# Side-chain replacements in a nanobody against endoribonuclease YbeY

The target was endoribonuclease YbeY from Spirochaetota.

Target sequence: MCNVEIMNQTSYQIRNIEKLIENVLNLLKYEEETEVSIVFSDNKMIQELNLKYRNKDYPTDVLSFPAEMDHFLGDIVISLEKAKEQGEDFKKEVEMLLVHGLLHLLGYDHETNEEDYEKMMSLQNELLEKKSEDITIQ

Starting nanobody, numbered sequentially along the chain: QVQLQESGGGLVQAGGSLRLSCAGSGRFSGILYMAWFRQAPGKEREFVSSINWFFGSTVYRDSVKGRFTIARDNAANAVYLQMNSLKPEDTAVYYCAAFDVRDRRYYWGQGTQVTVSS

Folding the sequences together gives this model.
Amino acid sequence: MCNVEIMNQTSYQIRNIEKLIENVLNLLKYEEETEVSIVFSDNKMIQELNLKYRNKDYPTDVLSFPAEMDHFLGDIVISLEKAKEQGEDFKKEVEMLLVHGLLHLLGYDHETNEEDYEKMMSLQNELLEKKSEDITIQ
Amino acid sequence: QVQLQESGGGLVQAGGSLRLSCAGSGRFSGILYMAWFRQAPGKEREFVSSINWFFGSTVYRDSVKGRFTIARDNAANAVYLQMNSLKPEDTAVYYCAAFDVRDRRYYWGQGTQVTVSS
Repeated sequence: MCNVEIMNQTSYQIRNIEKLIENVLNLLKYEEETEVSIVFSDNKMIQELNLKYRNKDYPTDVLSFPAEMDHFLGDIVISLEKAKEQGEDFKKEVEMLLVHGLLHLLGYDHETNEEDYEKMMSLQNELLEKKSEDITIQ
Repeated sequence: QVQLQESGGGLVQAGGSLRLSCAGSGRFSGILYMAWFRQAPGKEREFVSSINWFFGSTVYRDSVKGRFTIARDNAANAVYLQMNSLKPEDTAVYYCAAFDVRDRRYYWGQGTQVTVSS
């Protein structure tokens, strides 16, 4: 069971995020009760966050901040502005960024370098192919 | 580098309210989360609520959702926990915590006792 808290600082309406997250966690065989926070932002906001906590002064598409505590995985921050700019399909781009951010919160990139990154990306693609829940964006 | 001091605990009857405060000092530049944890006698310390220091977004453990409200005052480096509709199972030492995402380190206060009598 994963509780999903959403802060949407954009004018878009996004639905079904909670079911997508739960579906993906089930595919990963993640059985612990937890919470995750998701923030949808514009490029300016995510750039400020990236500069403050990562010392990188550019907008990125997604940032993940593991909380490293029981029952709370951390934050996934997505720039919907960046997702719309770079994605061939806005909905599918946001779904990909959600899955990507979730894998980071679960520690898939903590263990090593480029090889584990490629394993993470392969897993990400498998999850996106196998998922049975889709978001909607209006 | 971060020092935290809780206050506001005490004895209250079931159904009552308390407001906990946590005053922070020191270097907050890397702090992204401020949180409340609690520990009942003989049990593990458990998450209660957190607030994102940048966005102000909040997360609550299911058992306190709707009864507890976390709030922040960034200028004062302070976080608060308003606890309403208190139950005997809320009895615990409540700890303030700050997570520095650059150091990946938690800083903890000394705790404040909350006792809810039936």

All structures and outcomes below were predicted by computation and judged at the modelled interface, not measured.

## F99V

Replacing Phe99 in the binder's CDR3 with valine made no appreciable difference in silico. The ring had rested against target Ala67 and Glu68, whereas valine only grazed Met69. Binder Tyr33, Ala35 and Ser50 gained contact with that methionine, perhaps compensating. The starting design remained the template, the design on which the next mutant was built.

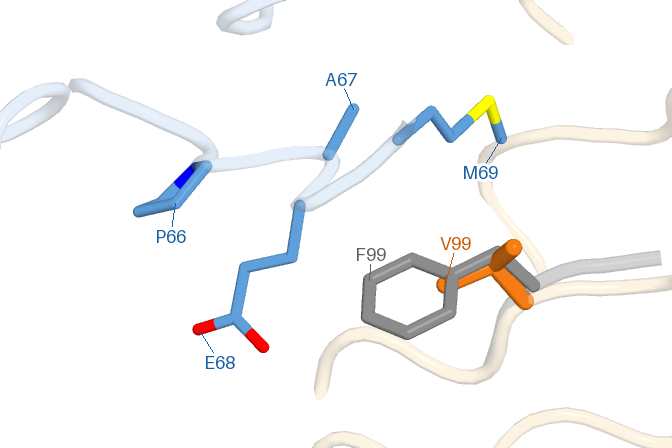
F99V near target Ala67, Glu68 and Met69, with the old side chain gray, the new one orange and target residues blue. Only one of the repeated predictions is pictured each time, with dashes for its possible hydrogen bonds; the text goes by what most predictions agree on, which may be fewer bonds.

## G30L

G30L, in CDR1, performed about as well as the template and was set aside. Leucine settled against target Tyr53, which glycine had scarcely reached. However, binder Tyr33 and Val101 lost their packing against target Phe65, so the local gain may have been cancelled.

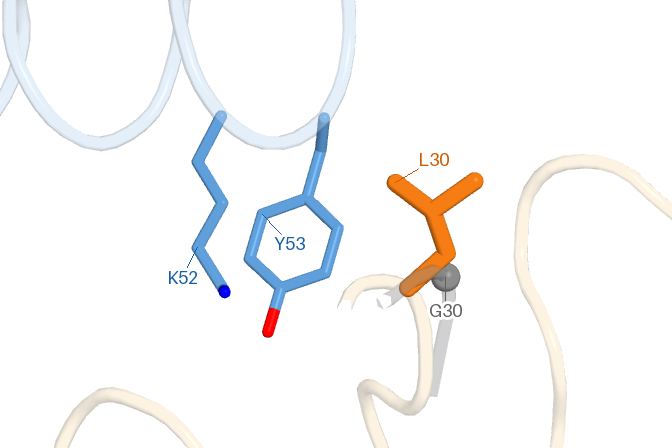
G30L beside target Lys52 and Tyr53.

## R104L

The CDR3 replacement R104L was expected neither to help nor to hurt, and was not kept. Arginine had formed a salt bridge with target Glu68, while leucine found no stable partner. Exposed ion pairs often contribute little because water competes for the charges, which may apply here.

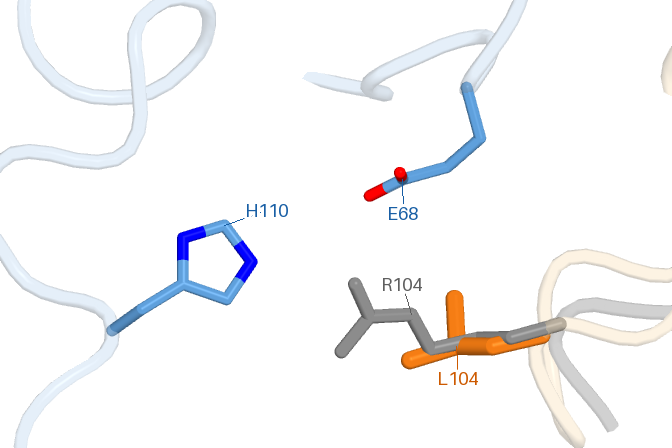
R104L with target Glu68 and His110.

## S57I

With S57I in CDR2, the modelled interface improved, and this mutant became the template. Serine had contacted target Met7; isoleucine also reached Glu5, Ile6 and Ser37. A larger, branched nonpolar side chain probably covered these neighbouring strands more completely.

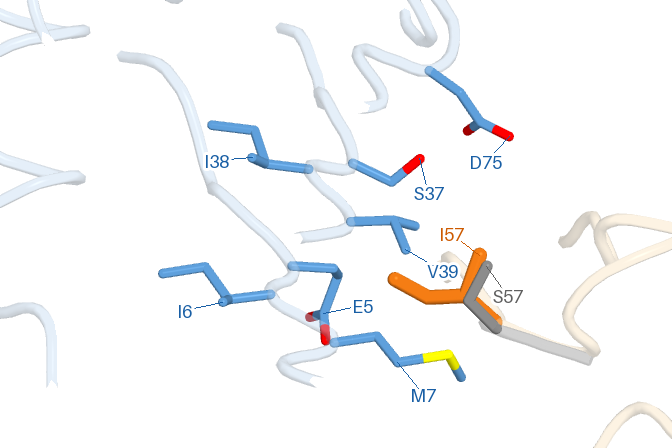
S57I among target Glu5, Ile6, Met7 and Ser37.

## F55L/V59E

The CDR2 double mutant F55L/V59E underperformed severely in silico and was discarded. Binder Phe55 had occupied a largely hydrophobic patch including target Val39, Met45, Leu49 and Val77, which leucine only skimmed here. Binder Glu59 kept valine's contacts and hydrogen-bonded to target Ser37, but lay near the target's acidic Glu5, Glu35 and Asp75. Charge repulsion and looser packing were both plausible causes, which this mutant alone could not separate.

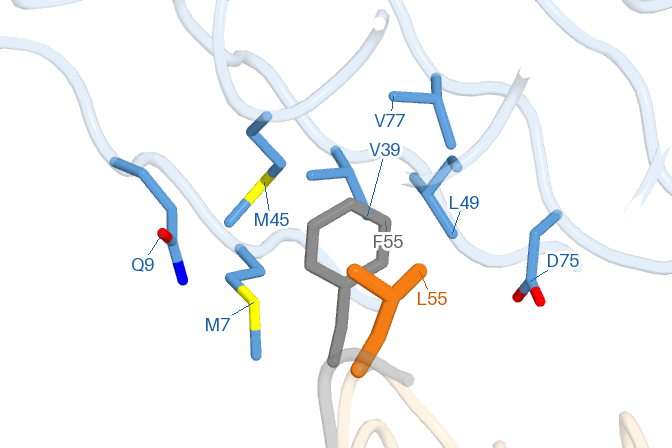
F55L facing target Val39, Met45, Leu49 and Val77.

## R104K

R104K left the modelled interface about as good as before, and the template stood. Lysine preserved the positive charge, yet the salt bridge to target Glu68 dwindled to a marginal contact. As with leucine, that bridge appeared dispensable.

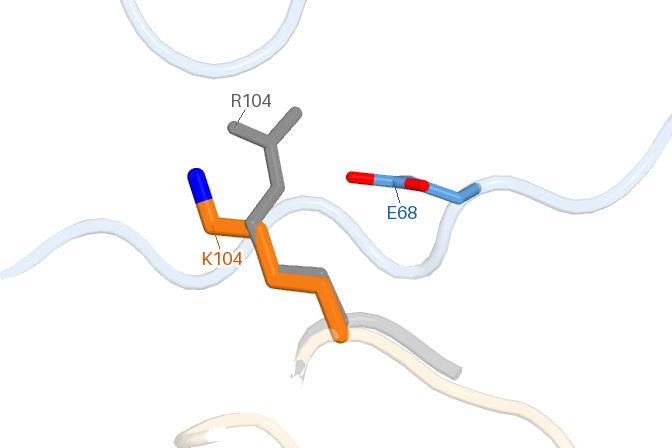
R104K near target Glu68.

## F99Q

The F99Q mutant came out level with the template and was not adopted. Glutamine gave up the ring's contact with target Glu68, but stayed against Ala67 and hydrogen-bonded to its backbone. Binder position 99 apparently did not require an aromatic ring.

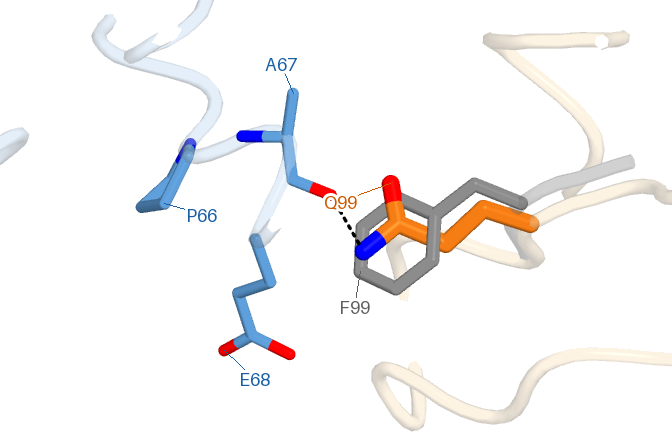
F99Q alongside target Pro66, Ala67 and Glu68.

## S29L/F99E

Combining S29L in CDR1 with F99E was expected to hurt, so neither was retained. Binder Ser29 had lightly brushed target Lys52 and Tyr53, and Leu29 made a backbone hydrogen bond to Lys52. Binder Glu99 maintained contact with target Ala67 and Glu68 but placed a negative charge beside the latter. Since uncharged glutamine had been tolerated, repulsion was a reasonable inference, although S29L could have contributed.

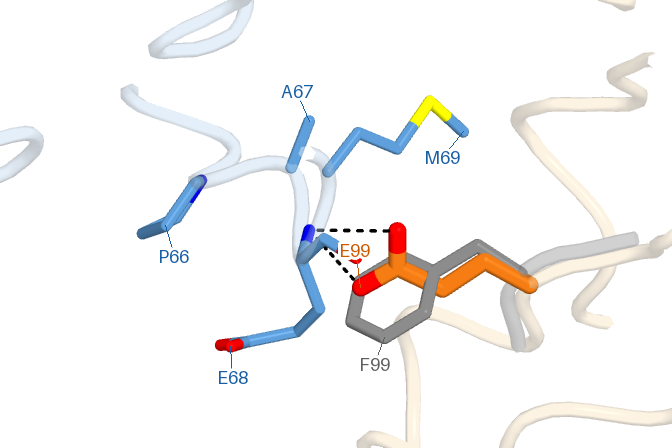
F99E beside the target loop from Pro66 to Met69.

## L32I

Little changed in silico with the CDR1 replacement L32I, and the template kept leucine. Both isomers lay against target Tyr53 and Phe65, suggesting that this aromatic surface accepted either branching pattern.

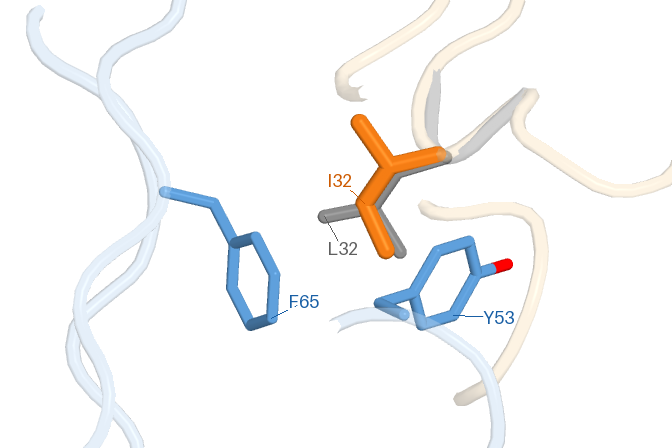
L32I against target Tyr53 and Phe65.

## L32I/F55L

L32I/F55L roughly matched the template and was not carried forward. Binder Ile32 again preserved leucine's contacts. Binder Leu55 held on to target Val39, Met45 and Leu49, though not Met7, Gln9 or Val77. This tolerance pointed to V59E, alone or in combination, as the likely source of the large loss with F55L/V59E.

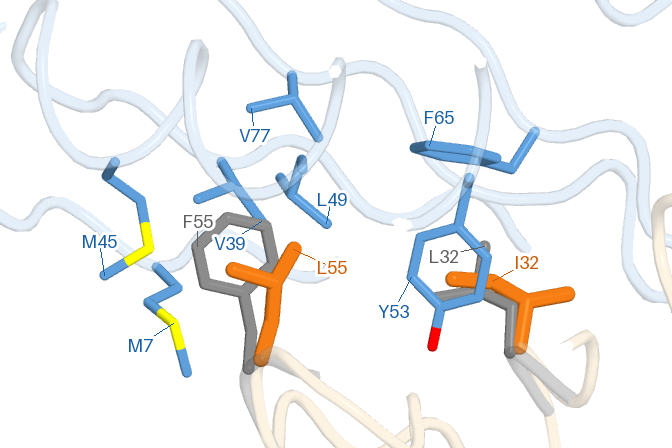
L32I/F55L with target Val39, Met45, Leu49, Tyr53 and Phe65.

## Y33R

The CDR1 mutant Y33R outperformed the template in silico and took its place. Tyrosine had hydrogen-bonded to target Asp75, and arginine formed a salt bridge there instead. It also retained the hydrogen bond to the backbone of target Phe65 and the packing against Ala67 and Phe72. Arginine probably suited the site because its long stem could lie along nonpolar neighbours while its tip complemented the acid.

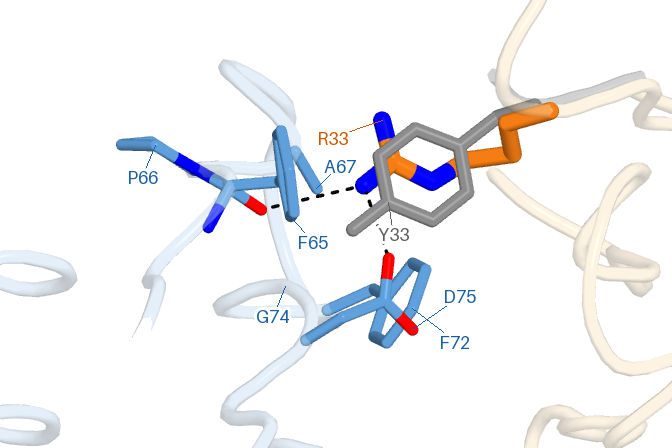
Y33R amid target Phe65, Ala67, Phe72 and Asp75.

## V101I

V101I, in CDR3, was predicted to be neutral, leaving the template as it was. Isoleucine met target Tyr53 and Phe65 just as valine had, and its extra carbon found no new partner.

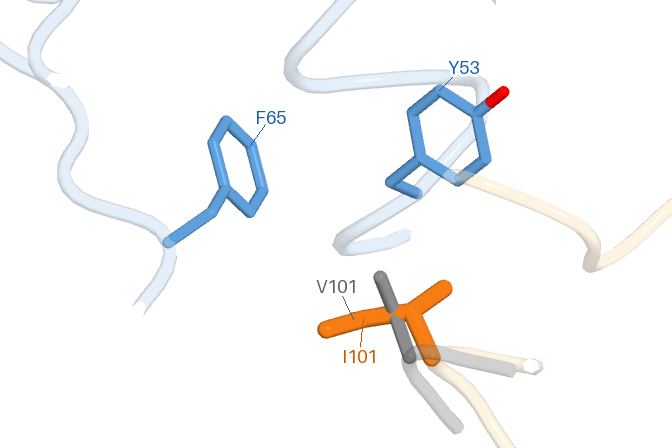
V101I next to target Tyr53 and Phe65.

## R33I/V101M

The modelled interface deteriorated with R33I/V101M, and the pair was dropped. Binder Ile33 still touched target Ala67 but lost the salt bridge to Asp75, the backbone hydrogen bond to Phe65 and the contact with Phe72. Binder Met101 kept valine's partners. The contacts therefore implicated the loss of arginine, although neither replacement was tested alone.

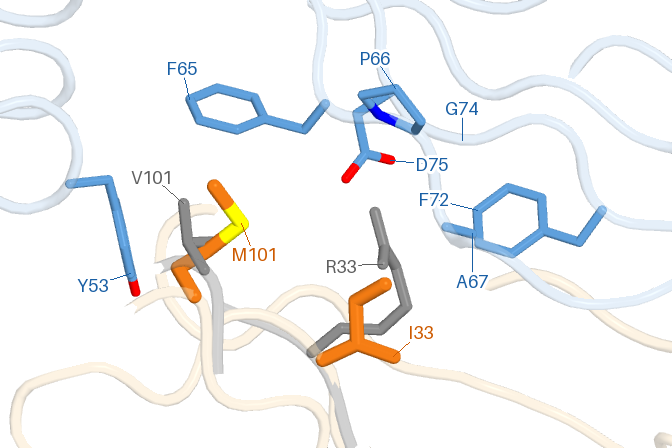
R33I/V101M with target Tyr53, Phe65, Ala67, Phe72 and Asp75.

## G30Y

No clear change in predicted performance followed G30Y, so glycine stayed. Despite its bulk, tyrosine made only glancing contact with target Lys52 and Tyr53, and binder Arg102 lost its hydrogen bond to the Lys52 backbone.

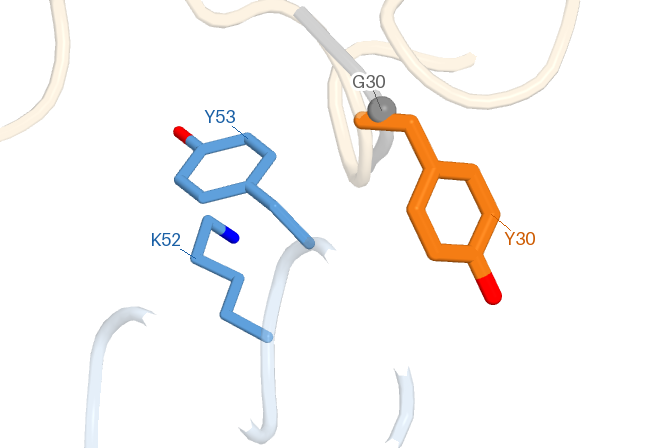
G30Y near target Lys52 and Tyr53.

## F55L

On its own, F55L was on a par with the template in silico and was not kept. Leucine retained target Val39, Met45 and Leu49 while giving up Gln9 and Val77. A smaller hydrophobic side chain again seemed sufficient for this patch.

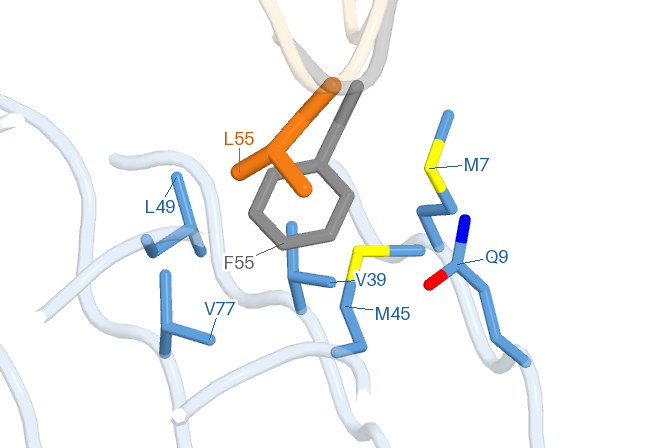
F55L with target Gln9, Val39, Met45, Leu49 and Val77.

## F55H

F55H was expected to hurt greatly, and the template kept phenylalanine. Histidine contacted target Met7, Val39 and Met45 but no longer Gln9, Leu49 or Val77, and binder Ile57 lost contact with target Ile6 and Val39. Given that leucine was tolerated, polarity seemed a likelier problem than size: burying histidine's ring nitrogens without hydrogen-bond partners is costly.

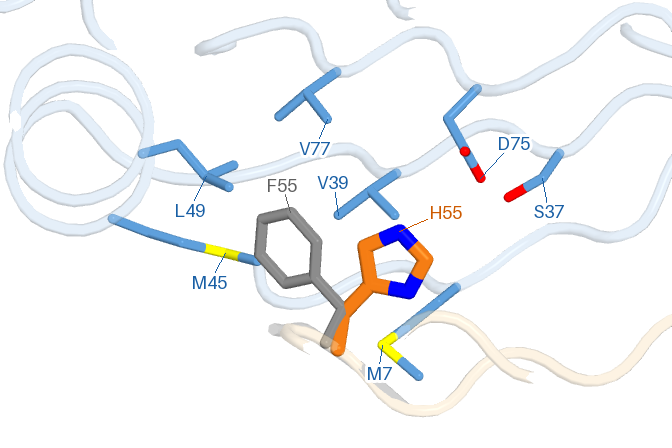
F55H facing target Met7, Val39, Met45, Leu49 and Val77.

## S50E/Y106R

With S50E in CDR2 and Y106R in CDR3, the modelled interface deteriorated sharply, and both were discarded. Binder Glu50, like serine, lay against target Phe72, but binder Arg33 and Phe47 lost contact with that ring. Binder Arg106 traded tyrosine's contact with target Met69 and hydrogen bond to the Ala67 backbone for a bond to the Glu68 backbone. Either new charge may have been ill suited to this partly nonpolar loop.

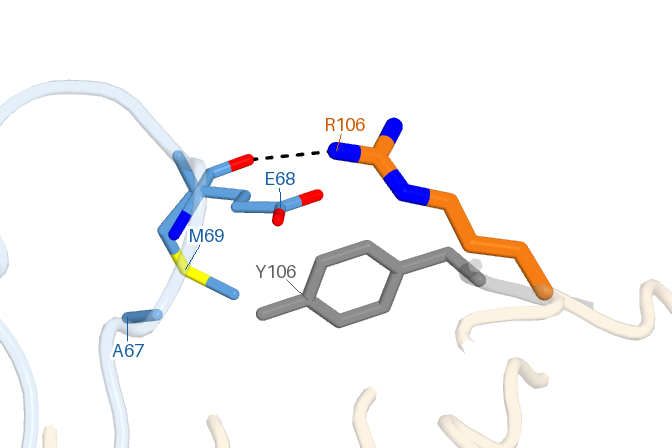
Y106R beside target Ala67, Glu68 and Met69.

## G30M/S50V

G30M/S50V outperformed the template in silico, and both replacements were kept. Binder Met30 rested against target Tyr53, where glycine had made little contact. Binder Val50 added target Met69 to serine's contact with Phe72. Extra nonpolar packing was a plausible explanation, but neither replacement could be credited separately, and G30L had reached Tyr53 without benefit.

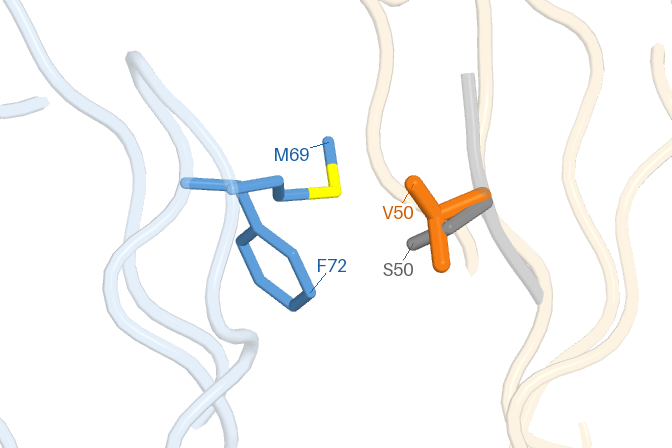
S50V against target Met69 and Phe72.

## The resulting design

The best design carried G30M/Y33R/S50V/S57I. It outperformed the starting nanobody by a wide margin in silico, and its interface was predicted with confidence.

Final sequence: QVQLQESGGGLVQAGGSLRLSCAGSGRFSMILRMAWFRQAPGKEREFVSVINWFFGITVYRDSVKGRFTIARDNAANAVYLQMNSLKPEDTAVYYCAAFDVRDRRYYWGQGTQVTVSS

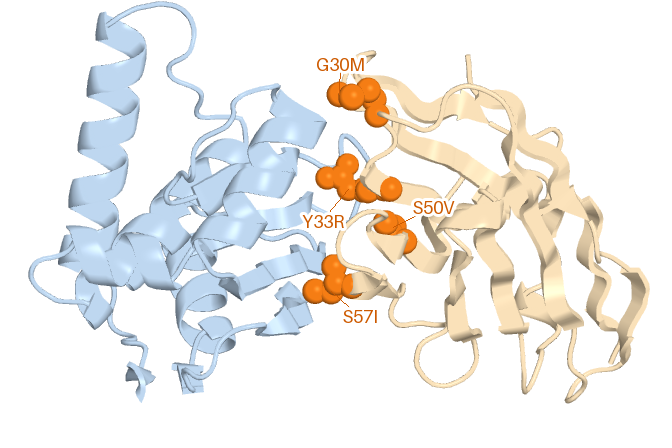
The whole final complex, with the target pale blue, the binder pale orange and the side chains that differ from the start as orange spheres.

## What the predictions favored against YbeY

The predictions favored broad nonpolar coverage with a well-placed positive charge, binder Arg33, opposite target Asp75. Binder position 55 needed a hydrophobic side chain, phenylalanine or leucine, against target Val39, Met45 and Leu49. At position 57, isoleucine was preferred to serine across the target's strands. Binder Met30 and Val50 were favored as a pair, contacting target Tyr53 and the Met69/Phe72 loop respectively. Binder Phe54 lay along the target's helical surface from Met45 to Tyr53, but its importance was never tested.

Binder positions 32 and 101 accepted similar aliphatic residues, 99 accepted valine or glutamine, and 104 did not need its salt bridge. The predictions argued against histidine at 55 and, less directly, against giving up Arg33. They also suggested avoiding new acidic residues against this acid-rich surface: every mutant with glutamate at binder position 50, 59 or 99 underperformed, although each carried a second replacement.